A proline in a surface loop, next to a valine at the end of a helix, marks this site on a bacterial ABM domain-containing protein. The binder is an antibody Fv made of VH and VL chains.

Target sequence: MHRIAKIKVDAKQLDVYKSLLNEQMNTAIKVEPGVLSYTAVADKKDATSIIIFEVYASVEAYQSHILTPHFKKYKDAVKDMVLSLELIDTDVVCQAKKENF

Starting design: VH: QVQLQQSGPRLVRPSQTLSLTCAISGDSVNSKIVPYSWIRQSPSRGLEWLGRTYFRSPWKNEYAVSVKSRITVNPDTSRNQFTLQLNSVTPEDTALYYCARPNVLSLANIFSYWGQGTLVTVSS VL: QSALTQPASVSGSPGQSITISCTGTSSDVVDLDFATWYQQHPDKAPKVLLYMVDQRASGVSSRFSGSKSGNTASLTISGLQAEDQADYHCSSFEDINLVVFGGGTKLTVL

All structures and binding outcomes here are computed, and none has been measured. Numbering runs sequentially along each chain and follows no antibody scheme.

At the start, the target's proline, P33, lies against VH P35, P102 and A108. Its valine, V31, meets VH L107 and A108 and VL F34 and F93, while VL D33, F34 and M52 gather around target P69. Each design is made from, and compared with, the best so far, called the incumbent.

## Design 1

What follows from P to H at position 58 and V to N at position 104, both in VH?

Prediction: The design ranks worse, and the start remains the incumbent. VH P58 rests against target N100, and VH V104 makes a backbone-to-backbone hydrogen bond with target G34. The variant cannot be placed reliably, so neither change can be singled out.

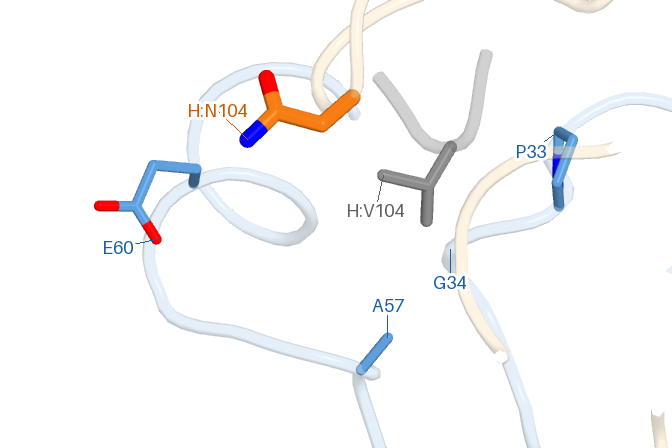
V to N at VH position 104, with the old side chain gray, the new one orange and target P33, G34, A57 and E60 blue. Here and below, any dashes link polar atoms that lie close in one sampled model; the text goes by what most predictions agree on, which may be fewer bonds.

## Design 2

How does VH take L to K at position 105 with L to Y at position 107?

Prediction: Predicted binding is greatly reduced. In the incumbent, VH L105 lies against target E60 and A61, and VH L107 against target V31. Lysine might seem a natural partner for glutamate, but no dependable structure emerges to show that pairing. The added charge, the larger ring or both could be responsible.

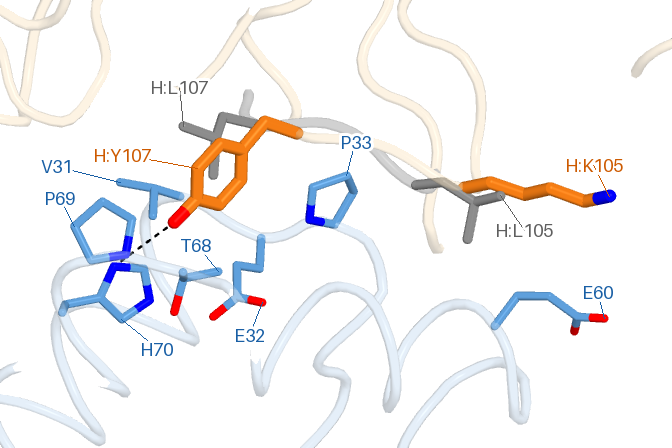
L to K at VH position 105 and L to Y at VH position 107, with target V31, E32, E60 and T68.

## Design 3

What about I to W at VH position 33 and D to W at VL position 95?

Prediction: This pair ranks worse. VH I33 contacts target A57, while VL D95 has no consistent partner. The bulky tryptophans may be hard to accommodate, though their placement is uncertain.

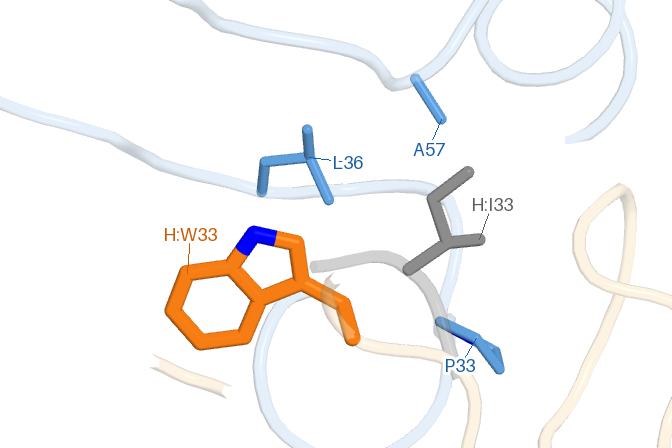
I to W at VH position 33, with target P33, L36 and A57.

## Design 4

What does R to F at VH position 56 do?

Prediction: It reduces predicted binding. The arginine only brushes target P33, V35, L36 and K97, and the variant's binding geometry is unresolved. Such light contacts explain little, but a flexible, charged side chain may suit this spot better than a nonpolar ring.

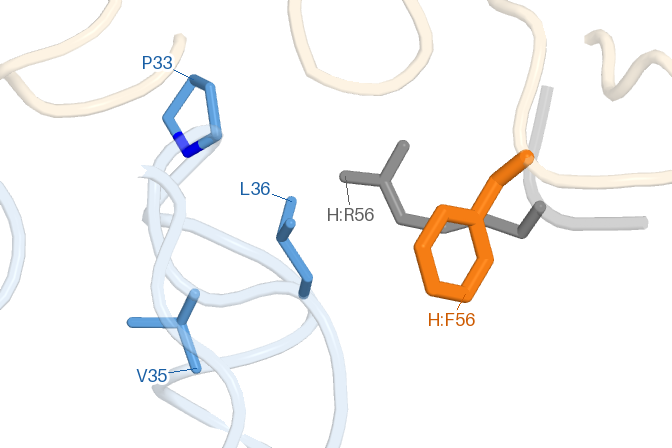
R to F at VH position 56, beside target P33, V35 and L36.

## Design 5

How do V to N at position 104 and L to H at position 107 fare in VH?

Prediction: They rank worse than the incumbent. Both put polar groups where nonpolar residues meet target G34 and V31, and no trustworthy arrangement results. Asparagine could in principle keep the backbone bond to G34. It has now appeared twice in lower-ranked designs, but never alone.

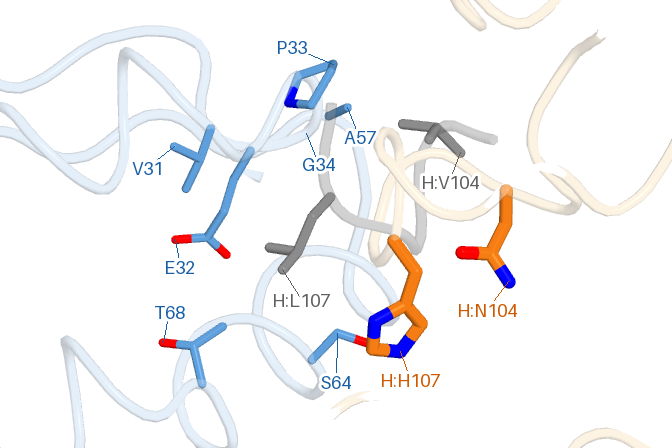
V to N at VH position 104 and L to H at VH position 107, with target V31, P33 and G34.

## Design 6

What happens with F to T at VL position 34?

Prediction: Predicted binding is reduced. The phenylalanine ring spans target V31, P69 and H70. Threonine is probably too short to do the same, although its own contacts cannot be established.

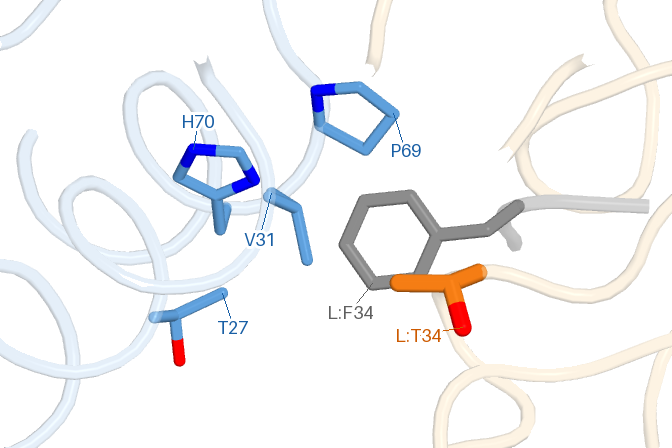
F to T at VL position 34, with target T27, V31, P69 and H70.

## Design 7

Where do P to A at VH position 58 and D to E at VL position 95 leave the design?

Prediction: Predicted binding is essentially unchanged, and neither change is kept. Alanine sits against target N100 as proline does, suggesting that this contact needs no ring. The longer glutamate only grazes target K30.

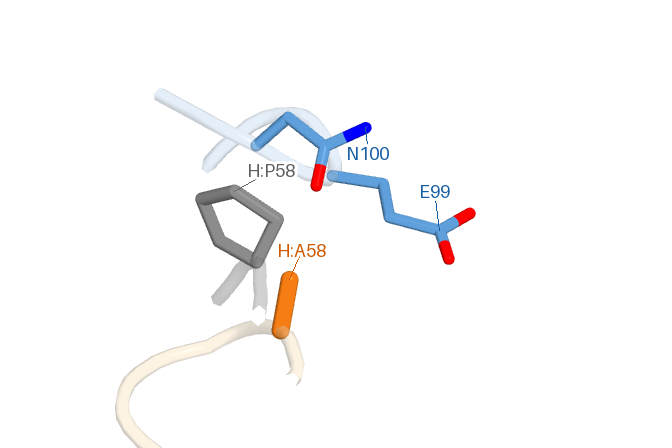
P to A at VH position 58, near target E99 and N100.

## Design 8

What if VL takes F to S at position 34 and M to W at position 52?

Prediction: The result ranks far worse. Both original residues contact target P69, and VL F34 also reaches target V31 and H70. Removing one ring while adding bulk nearby may spoil this fit, but the modelled complex is too uncertain to tell.

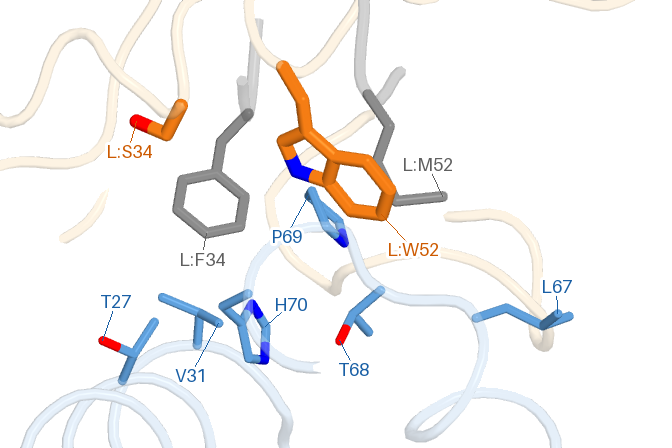
F to S at VL position 34 and M to W at VL position 52, with target V31, P69 and H70.

## Design 9

What is the effect of F to Y at VL position 34?

Prediction: Predicted binding is improved, and this design becomes the incumbent. Tyrosine keeps the packing against target P69 and hydrogen-bonds to target H70, though it no longer packs against target V31. Its hydroxyl plausibly gives the histidine a polar partner while the ring still covers the proline. Elsewhere, VH R56 gains a hydrogen bond to the backbone of target P33.

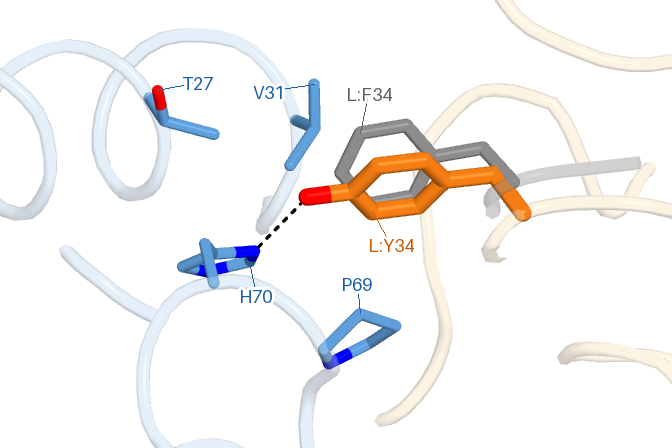
F to Y at VL position 34, with target T27, V31, P69 and H70.

## Design 10

How does the incumbent respond to A to Q at VH position 108 and D to Y at VL position 33?

Prediction: Predicted binding is sharply reduced. VH A108 nestles against target V31, their backbones hydrogen-bonded, and VL D33 contacts target P69. So close an approach may leave no room for glutamine. With paired changes and no reliable structure, that remains an inference.

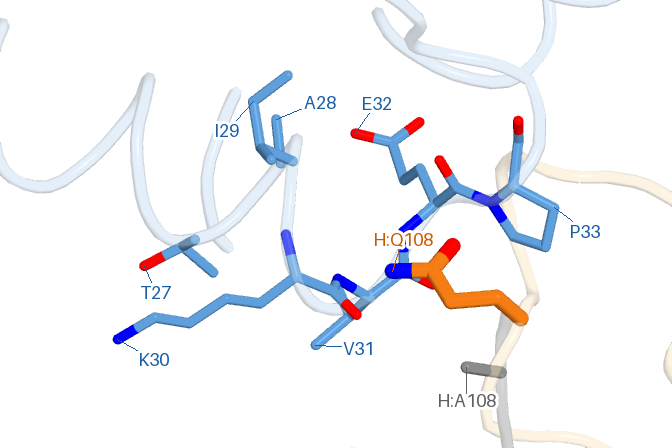
A to Q at VH position 108, laid onto the earlier design's pose, with target K30, V31, E32 and P33.

## Design 11

What comes of I to M at VH position 33 and Y to V at VL position 34?

Prediction: The design ranks far worse. VH I33 only skims target P33 and L36, whereas VL Y34 covers target P69 and bonds to H70. Valine has neither ring nor hydroxyl, a plausible cost, but the variant's placement is unclear and methionine may contribute.

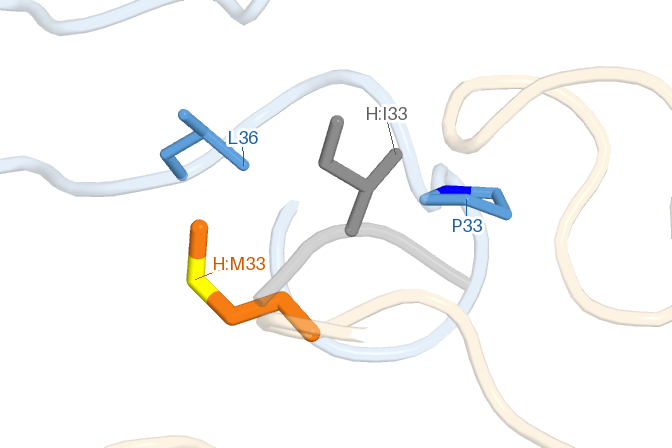
I to M at VH position 33, overlaid on the earlier design's pose, with target P33 and L36.

## Design 12

How does S to N at VH position 57 compare?

Prediction: It ranks about the same, so serine stays. Serine lightly touches target K97, N100 and F101, while asparagine hydrogen-bonds to the backbone of N100. A bond near the target's chain end may do little more than replace one to water.

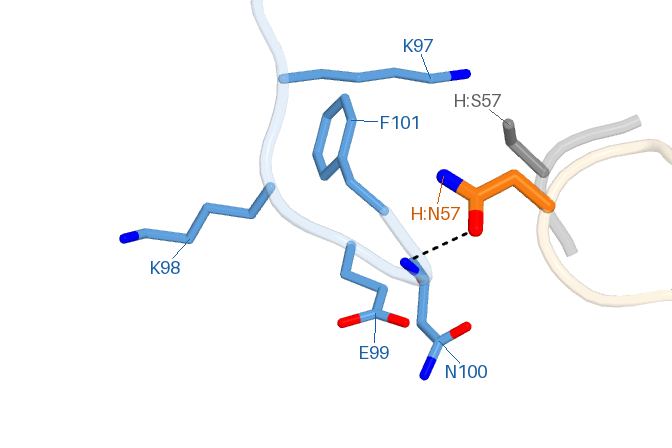
S to N at VH position 57, with target K97, N100 and F101.

## Design 13

What do S to G at VH position 106 and N to D at VL position 97 produce?

Prediction: The pair ranks better, and both changes enter the incumbent. The serine has only glancing contact with target V31, E32 and P33, whereas glycine's backbone hydrogen-bonds to target S64, perhaps because the loop bends more freely. VL position 97 goes from brushing target K30 to packing against it, and aspartate's negative charge may suit the lysine. VL Y34 also gains a bond to the backbone of target H70, while VH L107 loses its packing with target V31. The credit cannot be divided between the changes.

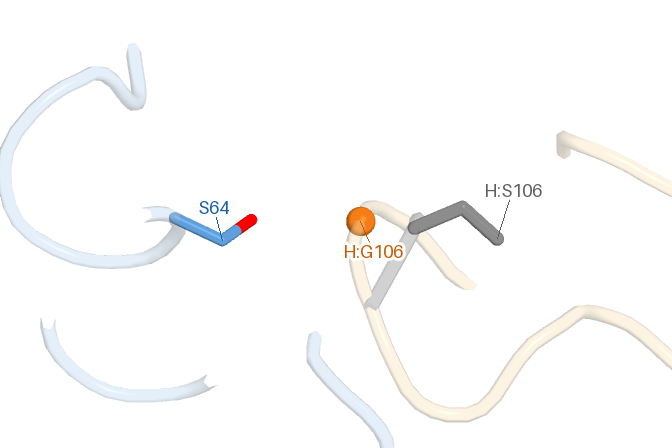
S to G at VH position 106, with target S64.

## Design 14

What does L to Y at VH position 107 do by itself?

Prediction: Predicted binding is greatly reduced. Leucine sits loosely among target V31, E32, P33, T68 and H70, and tyrosine presses against E32 and T68. VL I96 gains contact with target V31, but VL Y34 loses its bond to the backbone of target H70. The larger ring may shift the interface unfavorably, which could also account for design 2.

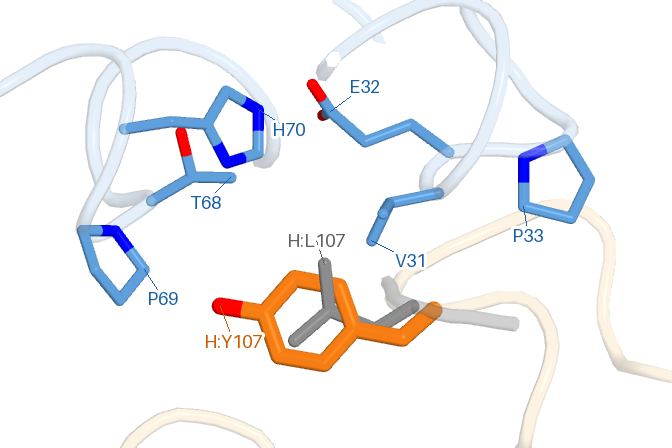
L to Y at VH position 107, with target V31, E32, T68 and H70.

## Design 15

How do P to F at position 35 and L to Q at position 105 work out in VH?

Prediction: Together they improve predicted binding, and both are carried forward. Phenylalanine retains proline's contact with target P33 and extends to target K30. Glutamine trades leucine's packing against target E60 and A61 for light contact with these and S64. VH I33 also settles against target A57. The ring's wider reach is a plausible explanation, but neither change is tested alone.

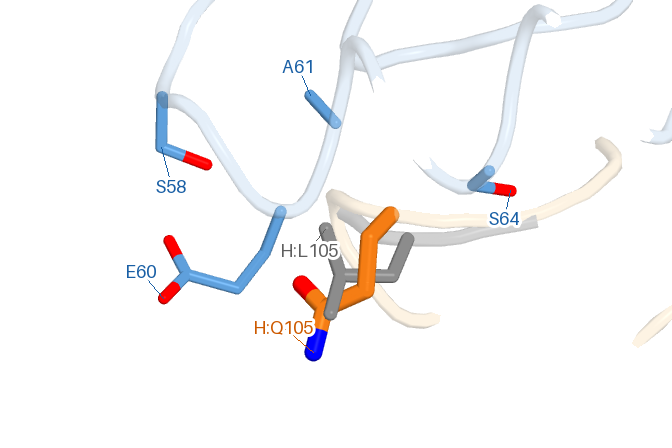
L to Q at VH position 105, with target S58, E60, A61 and S64.

## Design 16

What results from D to I at position 33 and Y to I at position 34 in VL?

Prediction: This design ranks far worse, and the incumbent stands. Neither isoleucine holds a steady contact, so both positions let go of target P69, and the hydrogen bonds to target H70 disappear. VL D97 also loses its packing against target K30. New packing of VH Q105 with target E60 and VH A108 with target P33 evidently does not compensate.

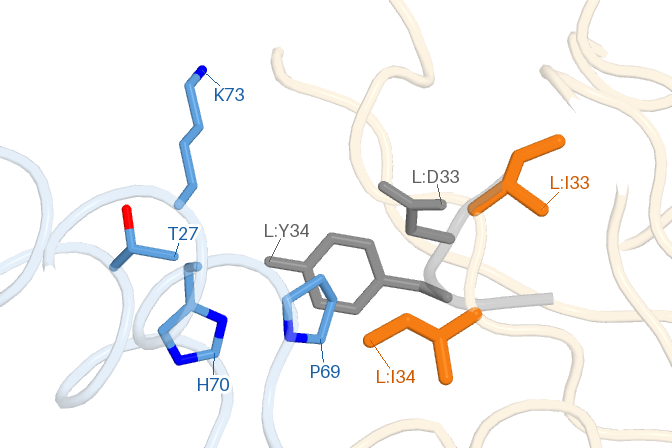
D to I at VL position 33 and Y to I at VL position 34, with target T27, P69, H70 and K73.

## What the predictions favor

Design 15 is the overall best, ranking far better than the start, with a confidently modelled interface. It carries F35, Q105 and G106 in VH, and Y34 and D97 in VL.

Final design: VH: QVQLQQSGPRLVRPSQTLSLTCAISGDSVNSKIVFYSWIRQSPSRGLEWLGRTYFRSPWKNEYAVSVKSRITVNPDTSRNQFTLQLNSVTPEDTALYYCARPNVQGLANIFSYWGQGTLVTVSS VL: QSALTQPASVSGSPGQSITISCTGTSSDVVDLDYATWYQQHPDKAPKVLLYMVDQRASGVSSRFSGSKSGNTASLTISGLQAEDQADYHCSSFEDIDLVVFGGGTKLTVL

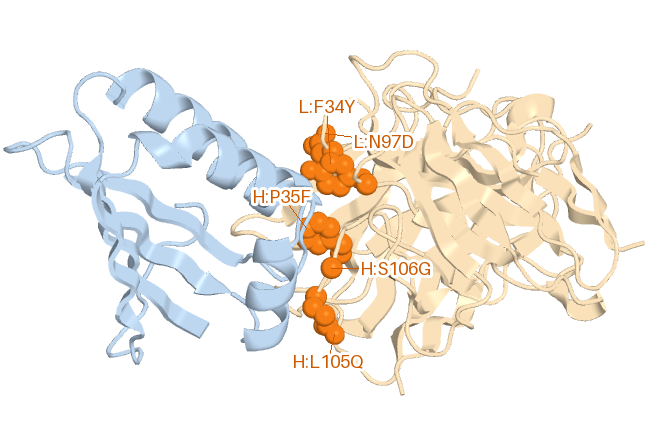
The whole final complex, with the target pale blue, the binder pale orange and side chains that differ from the start as orange spheres.

At target P69 and H70, the predictions favor an aromatic ring that can also hydrogen-bond. Tyrosine at VL position 34 outranks phenylalanine, which outranks threonine, and VL D33 and M52 complete the packing around P69.

From target K30 to V35, the modelled interface relies on bonds to the target's backbone, made by VH R52 and R56 and the backbones of VH V104 and A108. Nonpolar side chains add packing: VH F35 and P102 at target P33, VH A108 and VL F93 at target V31, VH I33 at target L36 and A57, and VL I96 at target T27. Flexible VH G106 with acidic VL D97 is favored as a pair, as is aromatic VH F35 with polar VH Q105. The modest changes at VH positions 57 and 58 in designs 12 and 7 make little difference.

The predictions argue against removing the ring at VL position 34, putting phenylalanine at VH position 56, or enlarging VH L107 to tyrosine. Keeping VH position 108 small also looks prudent, though that evidence comes from a paired change.